# Editing a minibinder against a YqcC-like protein

The target was a YqcC-like domain-containing protein from Catenovulum.

Target sequence: MERIALSKHQQIASLLTELAAALQAANLWQQHRPSAQALNSSQPFCIDTLDFHQWLQFIFIEKMQIIAEQQLTLPSQLCISPIAEDAFNEQTAPEGKILAVIKQIDALFA

Starting binder: PSPAERERMRLEHELAKSTAAFQKFLKSNGPPLEEATRREVQRRGEEAKEALRTKAGGLEEIVREFRRFLMRKAMRLLAEHLREMARAAQ

The predicted pose of the binder on its target:
């Protein structure tokens, strides 16, 4: 069995699972979806009504999971840490863990 | 420094920190922004800085409004980018 390295798609899928778990541990994971209009990424005003953690759950994780699962072309650049650092307080344990996972995701696209 | 001066300095720091985070985001994700949008962000930042220097009250709201504006711009840009990349799954 040849094991040189996990693919980027596999590494991203693993980190997305960790991000979802970190959001759940921080009590920032919702059971009920926002409306389809609020979630439609083609309607920018609806995105403006989401909190950042809702955006992570319902836009970022979902779209990136599709990309990873279907082995679609990955972005050549992606960096969300600067915005996440403004949104989360690294000094609190739950939000610090969320930031740490986001930084690991960014490192795959460095 | 007086309590009011210390609060103004703290808010100026928060404004600068948020501006720097957004600029880092732009550099890290390439230059997809139109020039008009880039100028709007810079203009809004300068207006917020001037308001902090000249107004007697409402200083926290000035910083909060600017940070909210930046956050929404960043989230909109990221969502558009991710939507393009996931469209093959539709």
């Amino acid at each position: 069995m040849e094991r040189i390295a996990l693919s980027k798609h596999q590494q991203i899928a693993s980190l997305l699972t960790e991000l979802a778990a970190a959001l759940q541990a921080a009590n920032l994971w919702q059971q009920h979806r926002p409306s389809a209009q609020a979630l439609n990424s083609s309607q920018p005003f609806c995105i403006d009504t989401l909190d950042f953690h809702q955006w992570l759950q319902f836009i970022f994780i979902e779209k990136m999971q599709i990309i990873a699962e279907q082995q679609l072309t990955l972005p050549s650049q992606l960096c969300i840490s600067p915005i996440a650092e403004d949104a989360f307080n690294e000094q609190t344990a739950p939000e610090g863990k969320i930031l740490a996972v986001i930084k690991q995701i960014d490192a795959l696209f460095a | 420094p007086s309590p009011a001066e210390r609060e103004r300095m703290r808010l100026e720091h928060e404004l600068a920190k948020s501006t720097a985070a957004f600029q880092k985001f732009l550099k890290s994700n390439g230059p997809p922004l139109e020039e008009a949008t880039r100028r709007e962000v810079q203009r809004r930042g300068e207006e917020a800085k001037e308001a902090l220097r000249t107004k007697a009250g409402g200083l926290e709201e000035i910083v909060r409004e600017f940070r909210r504006f930046l956050m929404r711009k960043a989230m909109r840009l990221l969502a558009e980018h991710l939507r393009e990349m996931a469209r093959a799954a539709q």

The structures here were all modeled, so every effect on binding is a prediction, not a measurement.

## Helix 3 and the end of helix 1

We began with three edits to the binder: N29D, R67N and L82E. N29, on helix 1, had rested against the target's L78 and C79, hydrogen-bonding to the C79 backbone. On helix 3, R67 had formed a salt bridge with target D86, and L82 had packed against target F60, K63 and M64. The mutant was predicted to weaken binding. It could not be placed reliably on the target, and no single edit could be blamed.

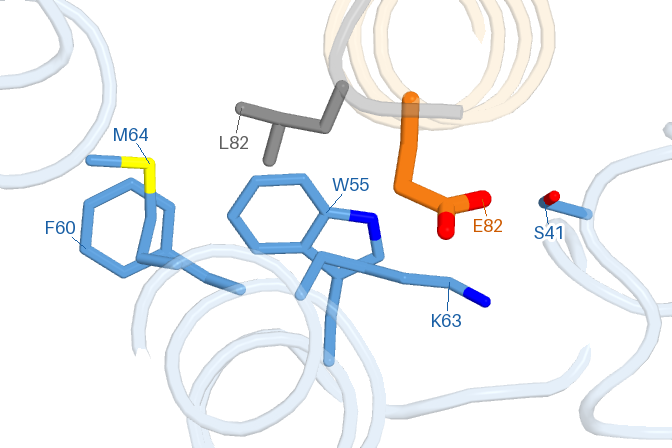
L82E, with the mutant laid onto the earlier design's pose, near target F60, K63 and M64; the old side chain is gray, the new one orange and the target's residues blue. The close-ups each come from a single predicted structure, whose polar contacts are dashed; a bond that most other predictions lack is treated as absent in the text.

Our parent, the best design so far, remained the starting binder. Next came M71E, R76E and L82E. M71 had covered the target's I83 and A87, while R76 had touched P44 and paired with D48. Again the prediction was weaker binding, with no trustworthy pose. Burying carboxylates, or pointing one at an aspartate, could plausibly explain it.

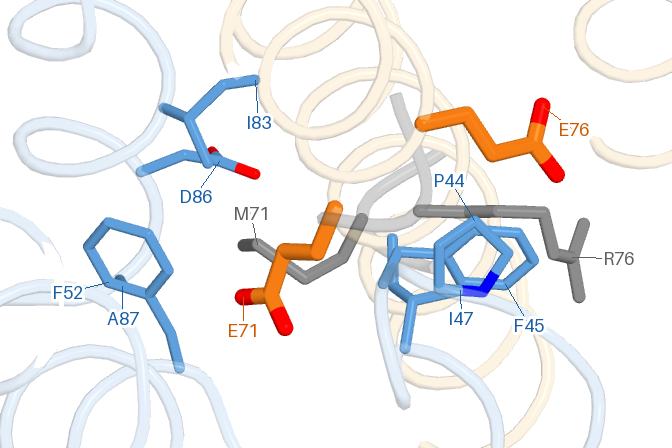
M71E and R76E with target P44, F52, I83 and A87.

R83D reversed a charge on helix 3, where the arginine had only grazed the target's S41. This edit was predicted to strengthen binding, and the mutant became the parent. The aspartate lay against target K63 and formed a salt bridge with it, so opposite charges had probably replaced an unhelpful pair of positive ones.

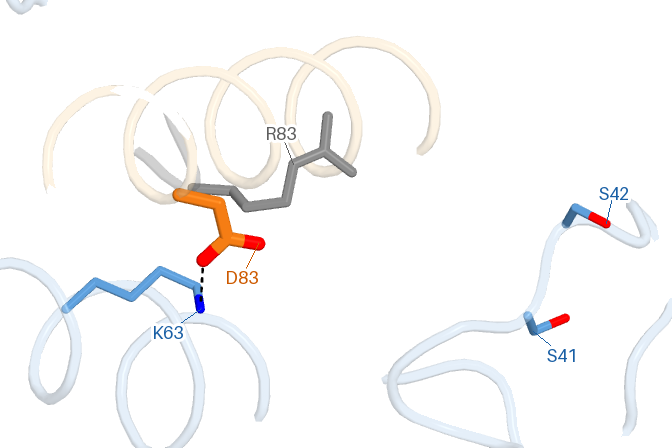
R83D with target S41, S42 and K63.

Then we saw L82E alone, replacing the leucine that lay on target F60, K63 and M64. Predicted binding weakened. The glutamate hardly reached F60 and K63, and the binder's L78 lost touch with the target's L78, although new contacts appeared elsewhere. Even with a lysine nearby, this site seemed to need a hydrophobic side chain.

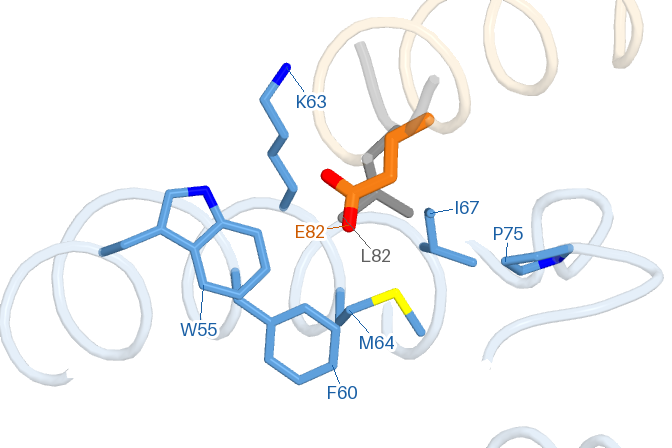
L82E with target F60, K63 and M64.

A74N enlarged a helix 3 alanine that sat against the target's I83. It was predicted to weaken binding, so we kept the parent. The asparagine made only glancing contact with I83, suggesting that a polar amide suited this nonpolar spot less well than a methyl group.

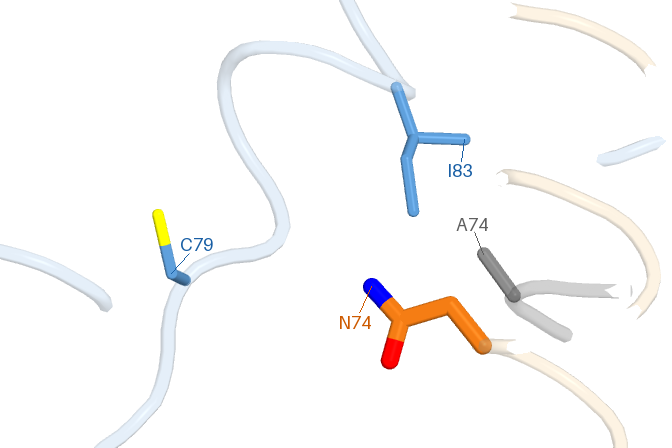
A74N with target C79 and I83.

## A binder loop and the contacts around target I83

E34P changed a loop residue that had no lasting contact with the target. Predicted binding was essentially unchanged, and the parent stayed. The proline also kept clear of the target.

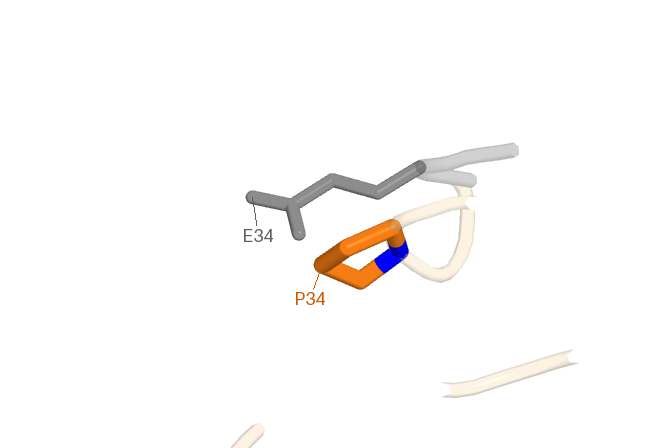
E34P, with no target residue close enough to draw.

The next mutant combined F25D, N29I and M71I. F25 had leaned on target I83, N29 had held the L78–C79 loop, and M71 had spanned F52, I83 and A87. Together the edits were predicted to weaken binding, and the model found no dependable pose. Trading an aromatic ring for a charge, losing the amide or adding a branched side chain might each have contributed.

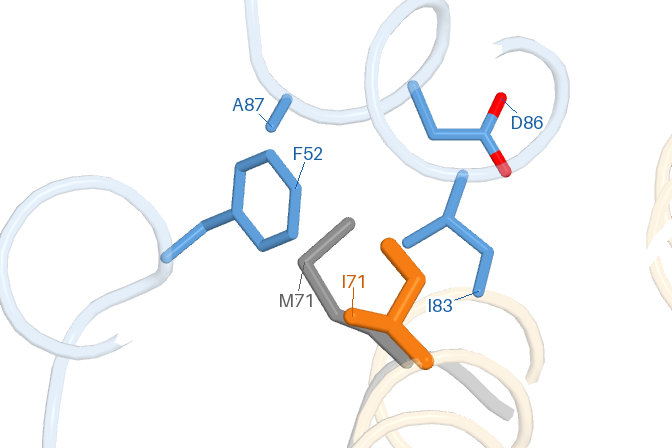
M71I, with the mutant laid onto the earlier design's pose, near target F52, I83 and A87.

## The middle of helix 3 and the binder's periphery

E65R, R72A and A79T all fell on helix 3. E65 had made no persistent target contact; in this parent, R72 only brushed target P44, and A79 scarcely reached W55, I59 and K63. The combination was predicted to strengthen binding greatly, and it became the parent. T79 now hydrogen-bonded to W55 and packed against I59, A72 settled against D48, and R65 stayed off the target. Threonine offers both a hydroxyl and a methyl group, which may have suited that mixed site, but the edits could not be credited separately.

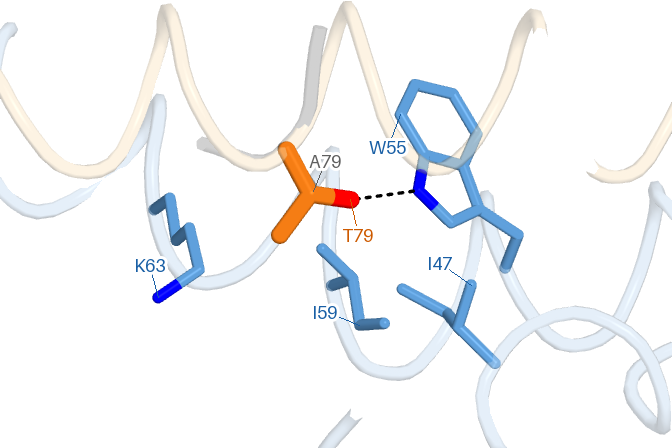
A79T with target I47, W55, I59 and K63.

T19L, on helix 1, came with two loop edits, P31F and K55G. None of the old residues had touched the target consistently. The prediction was stronger binding, and all three edits were carried forward. The new residues made no steady contacts either, so the interface did not explain the gain.

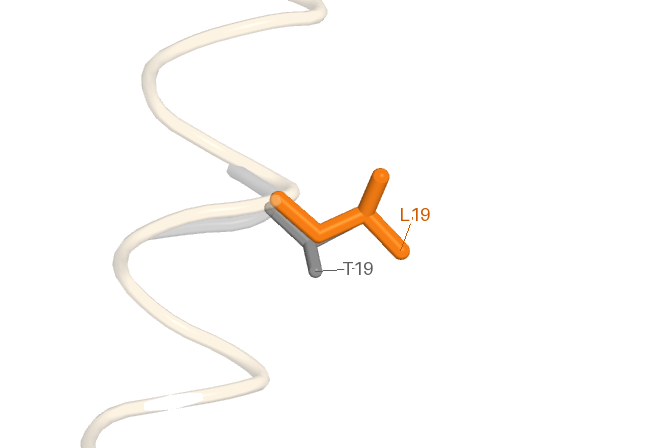
T19L, with no target residue near enough to show.

Q90N shortened the binder's C-terminal residue, which had no regular partner on the target. Predicted binding held level, and we kept the parent. The asparagine was just as uninvolved.

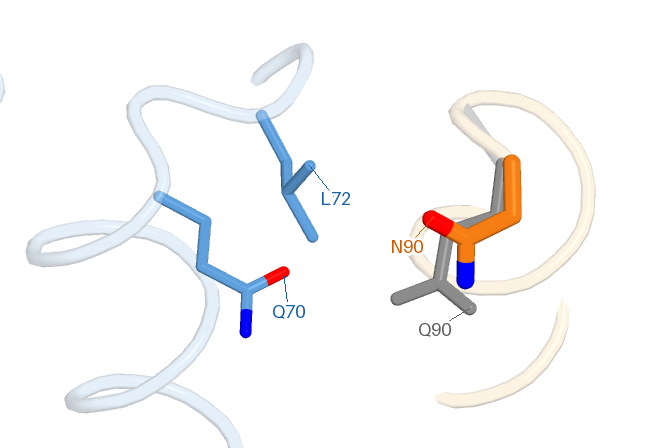
Q90N with target Q70 and L72.

## Around the target's C79 loop

We then tried N29H, A72V and A89L. N29 had touched target C79 and hydrogen-bonded to its backbone, A72 had touched D48, and A89 had touched L72. This mutant was predicted to weaken binding. Yet all those contacts survived, and H29 also reached target L78. The binder's R68 did exchange its salt bridge with D51 for a hydrogen bond to the L50 backbone. The bulkier residues may have shifted the fit, though we could not tell which mattered.

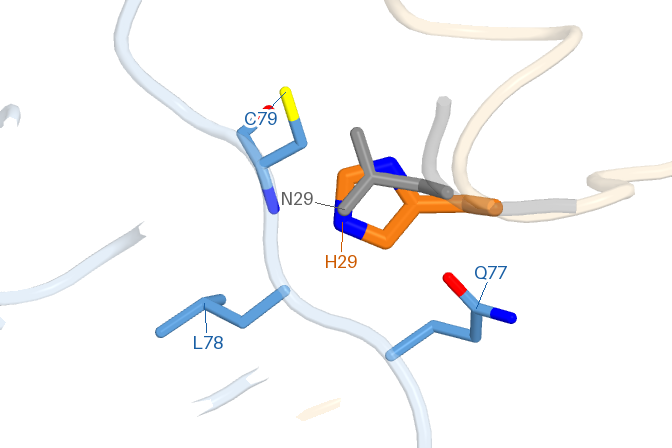
N29H with target Q77, L78 and C79.

N29D by itself turned the amide beside target C79 into a carboxylate. Weaker binding was predicted, and the parent stood. The backbone hydrogen bond remained, but the side chain now packed on target L78 instead of C79, and binder F25 lost P82. A charge was probably harder to shelter here than a neutral amide.

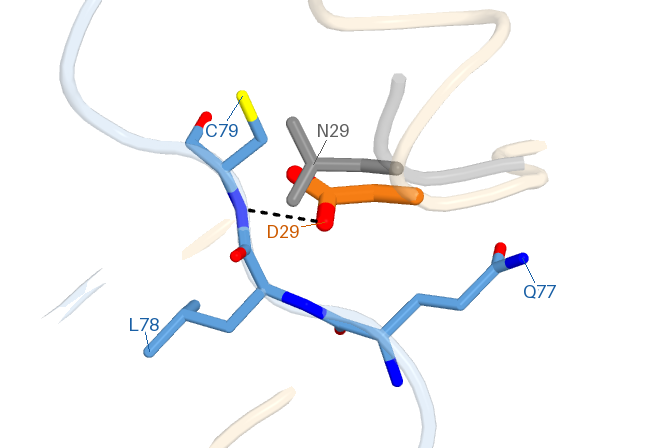
N29D with target Q77, L78 and C79.

Next door, S28K lengthened a serine that also rested on target C79. It made no appreciable difference to predicted binding and was not kept. The lysine preserved the contact, presumably with room for its charged tip in solvent.

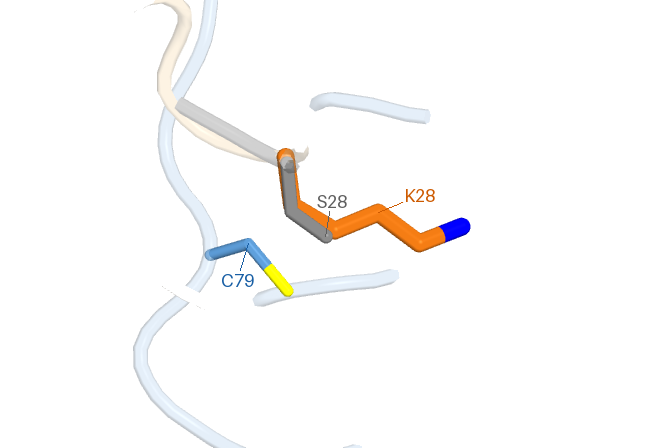
S28K with target C79.

## Helix 3, from the W55 patch to the C-terminus

M75L altered the methionine lying across the target's I47, F52 and W55. Predicted binding stayed about where it was. Leucine retained F52 and W55 but gave up I47, and a few neighboring contacts slipped as well. Covering the aromatic pair was apparently enough.

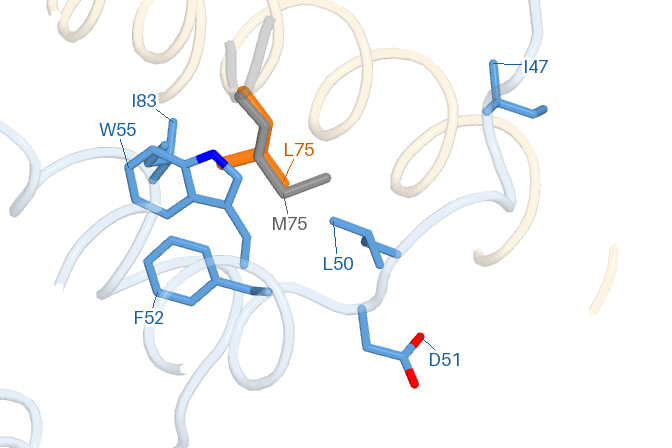
M75L with target I47, F52 and W55.

From the same parent, M75F put a ring in place of that methionine on I47, F52 and W55. Once more the prediction hardly moved, and methionine stayed. Phenylalanine kept those partners and added L50 and D51, while binder M71 lost F52 and T79 lost I47. The site seemed to accept various hydrophobic shapes without rewarding extra bulk.

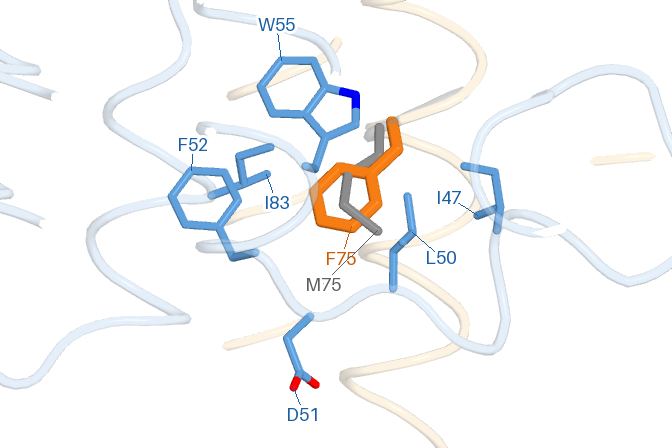
M75F with target I47, L50, D51, F52 and W55.

Q90M returned to the terminal glutamine, still free of steady target contacts. The edit was predicted to leave binding much the same and was dropped. Methionine found no lasting partner either, consistent with an exposed chain end.

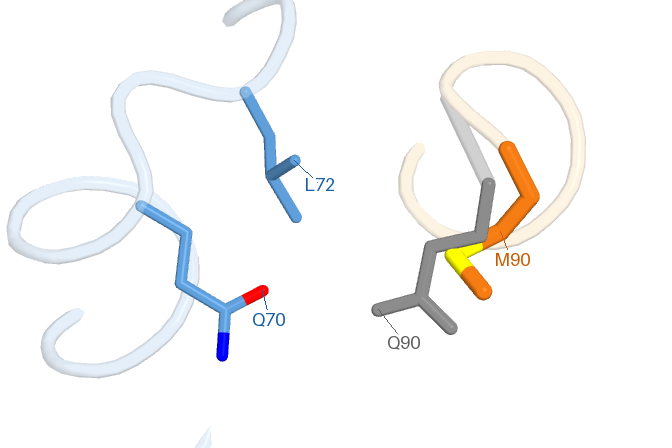
Q90M with target Q70 and L72.

A72D placed an acid where alanine had touched the target's D48. Predicted binding was little affected, and the parent was retained. The aspartate lay against target T49 instead, perhaps escaping repulsion that way.

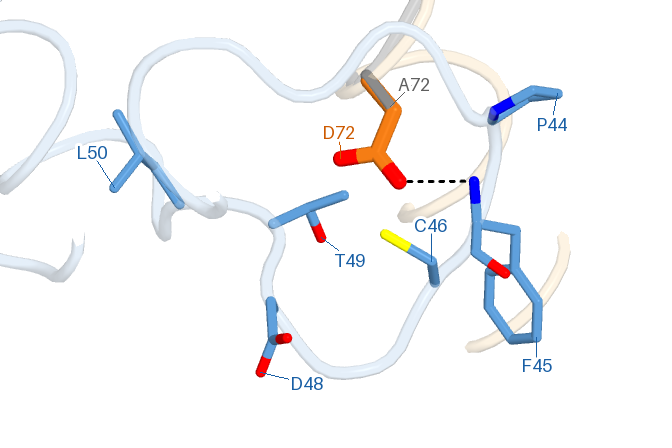
A72D with target D48 and T49.

A86I enlarged a helix 3 alanine that had made no stable contact with the target. It was predicted to strengthen binding, giving us a new parent. Isoleucine packed against target K63, I66 and I67. Nearby, binder L78 gained target F60 and L78 while losing I80, and other contacts shifted too. The larger side chain had likely covered hydrophobic surface that alanine could not reach.

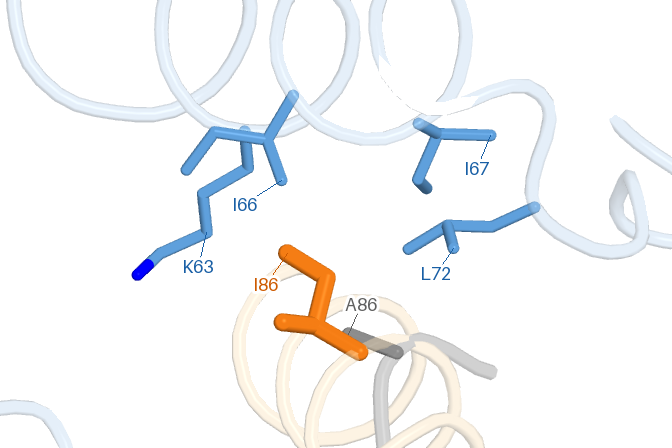
A86I with target K63, I66 and I67.

S18D, L78W and D83S came together. S18 had hydrogen-bonded to target D86, L78 had packed against target W55, F60 and L78, and D83 had paired with K63. The net prediction was about equal binding, so the parent stayed. D18 let go of the target, and binder R67 lost its salt bridge to D86. W78 gave up F60 but added P75 and I80, while S83 held K63 through a hydrogen bond. Gains and losses may have canceled.

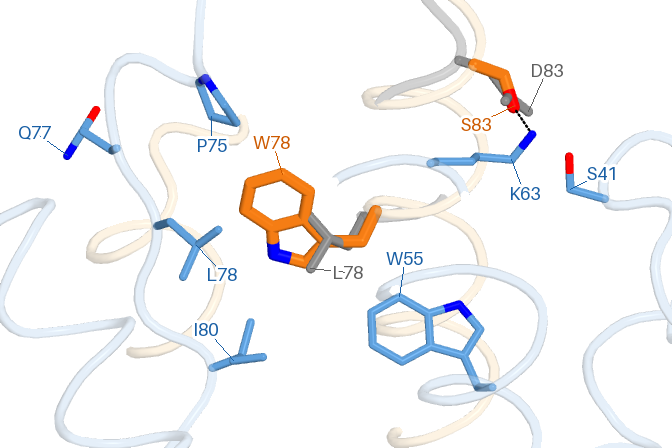
L78W and D83S with target W55, K63, P75, L78 and I80.

## The whole interface

The best design carried T19L, P31F, K55G, E65R, R72A, A79T, R83D and A86I. It was predicted to bind far more strongly than the starting binder, with a confidently modeled interface.

Final binder: PSPAERERMRLEHELAKSLAAFQKFLKSNGFPLEEATRREVQRRGEEAKEALRTGAGGLEEIVRRFRRFLMAKAMRLLTEHLDEMIRAAQ

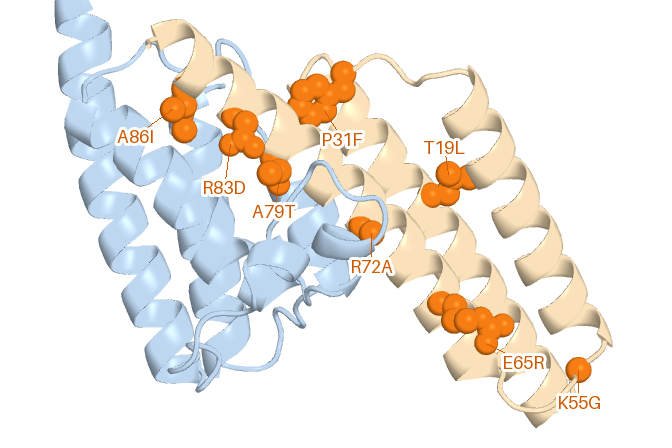
The whole final complex, with the target pale blue, the binder pale orange and side chains that differ from the start as orange spheres.

For this target, the predictions favored a hydrophobic face along helix 3. Binder M71, M75 and L78 covered the target's F52, W55, F60 and I83, with leucine or phenylalanine also tolerated at 75. L82, M85, I86 and A89 extended that face over target M64, I66, I67, L72 and L74. The clearest single-edit lessons were leucine over glutamate at 82, isoleucine over alanine at 86, and alanine over asparagine at 74.

Around that face, the predictions favored matched polar partners: an aspartate at binder 83 for target K63, and a neutral asparagine at 29 for the C79 backbone. Threonine at 79 for W55 and alanine at 72 were supported only as part of a combination. Binder F25 on target I83, R67 on D86, R68 on D51 and R76 along the S41–P44 loop also held the modeled interface, though none was tested alone. Positions 28, 34 and 90 tolerated the edits tried. What the predictions advised against was charge or polar bulk in the hydrophobic face, an acid at 29, and a positive side chain facing the target's K63.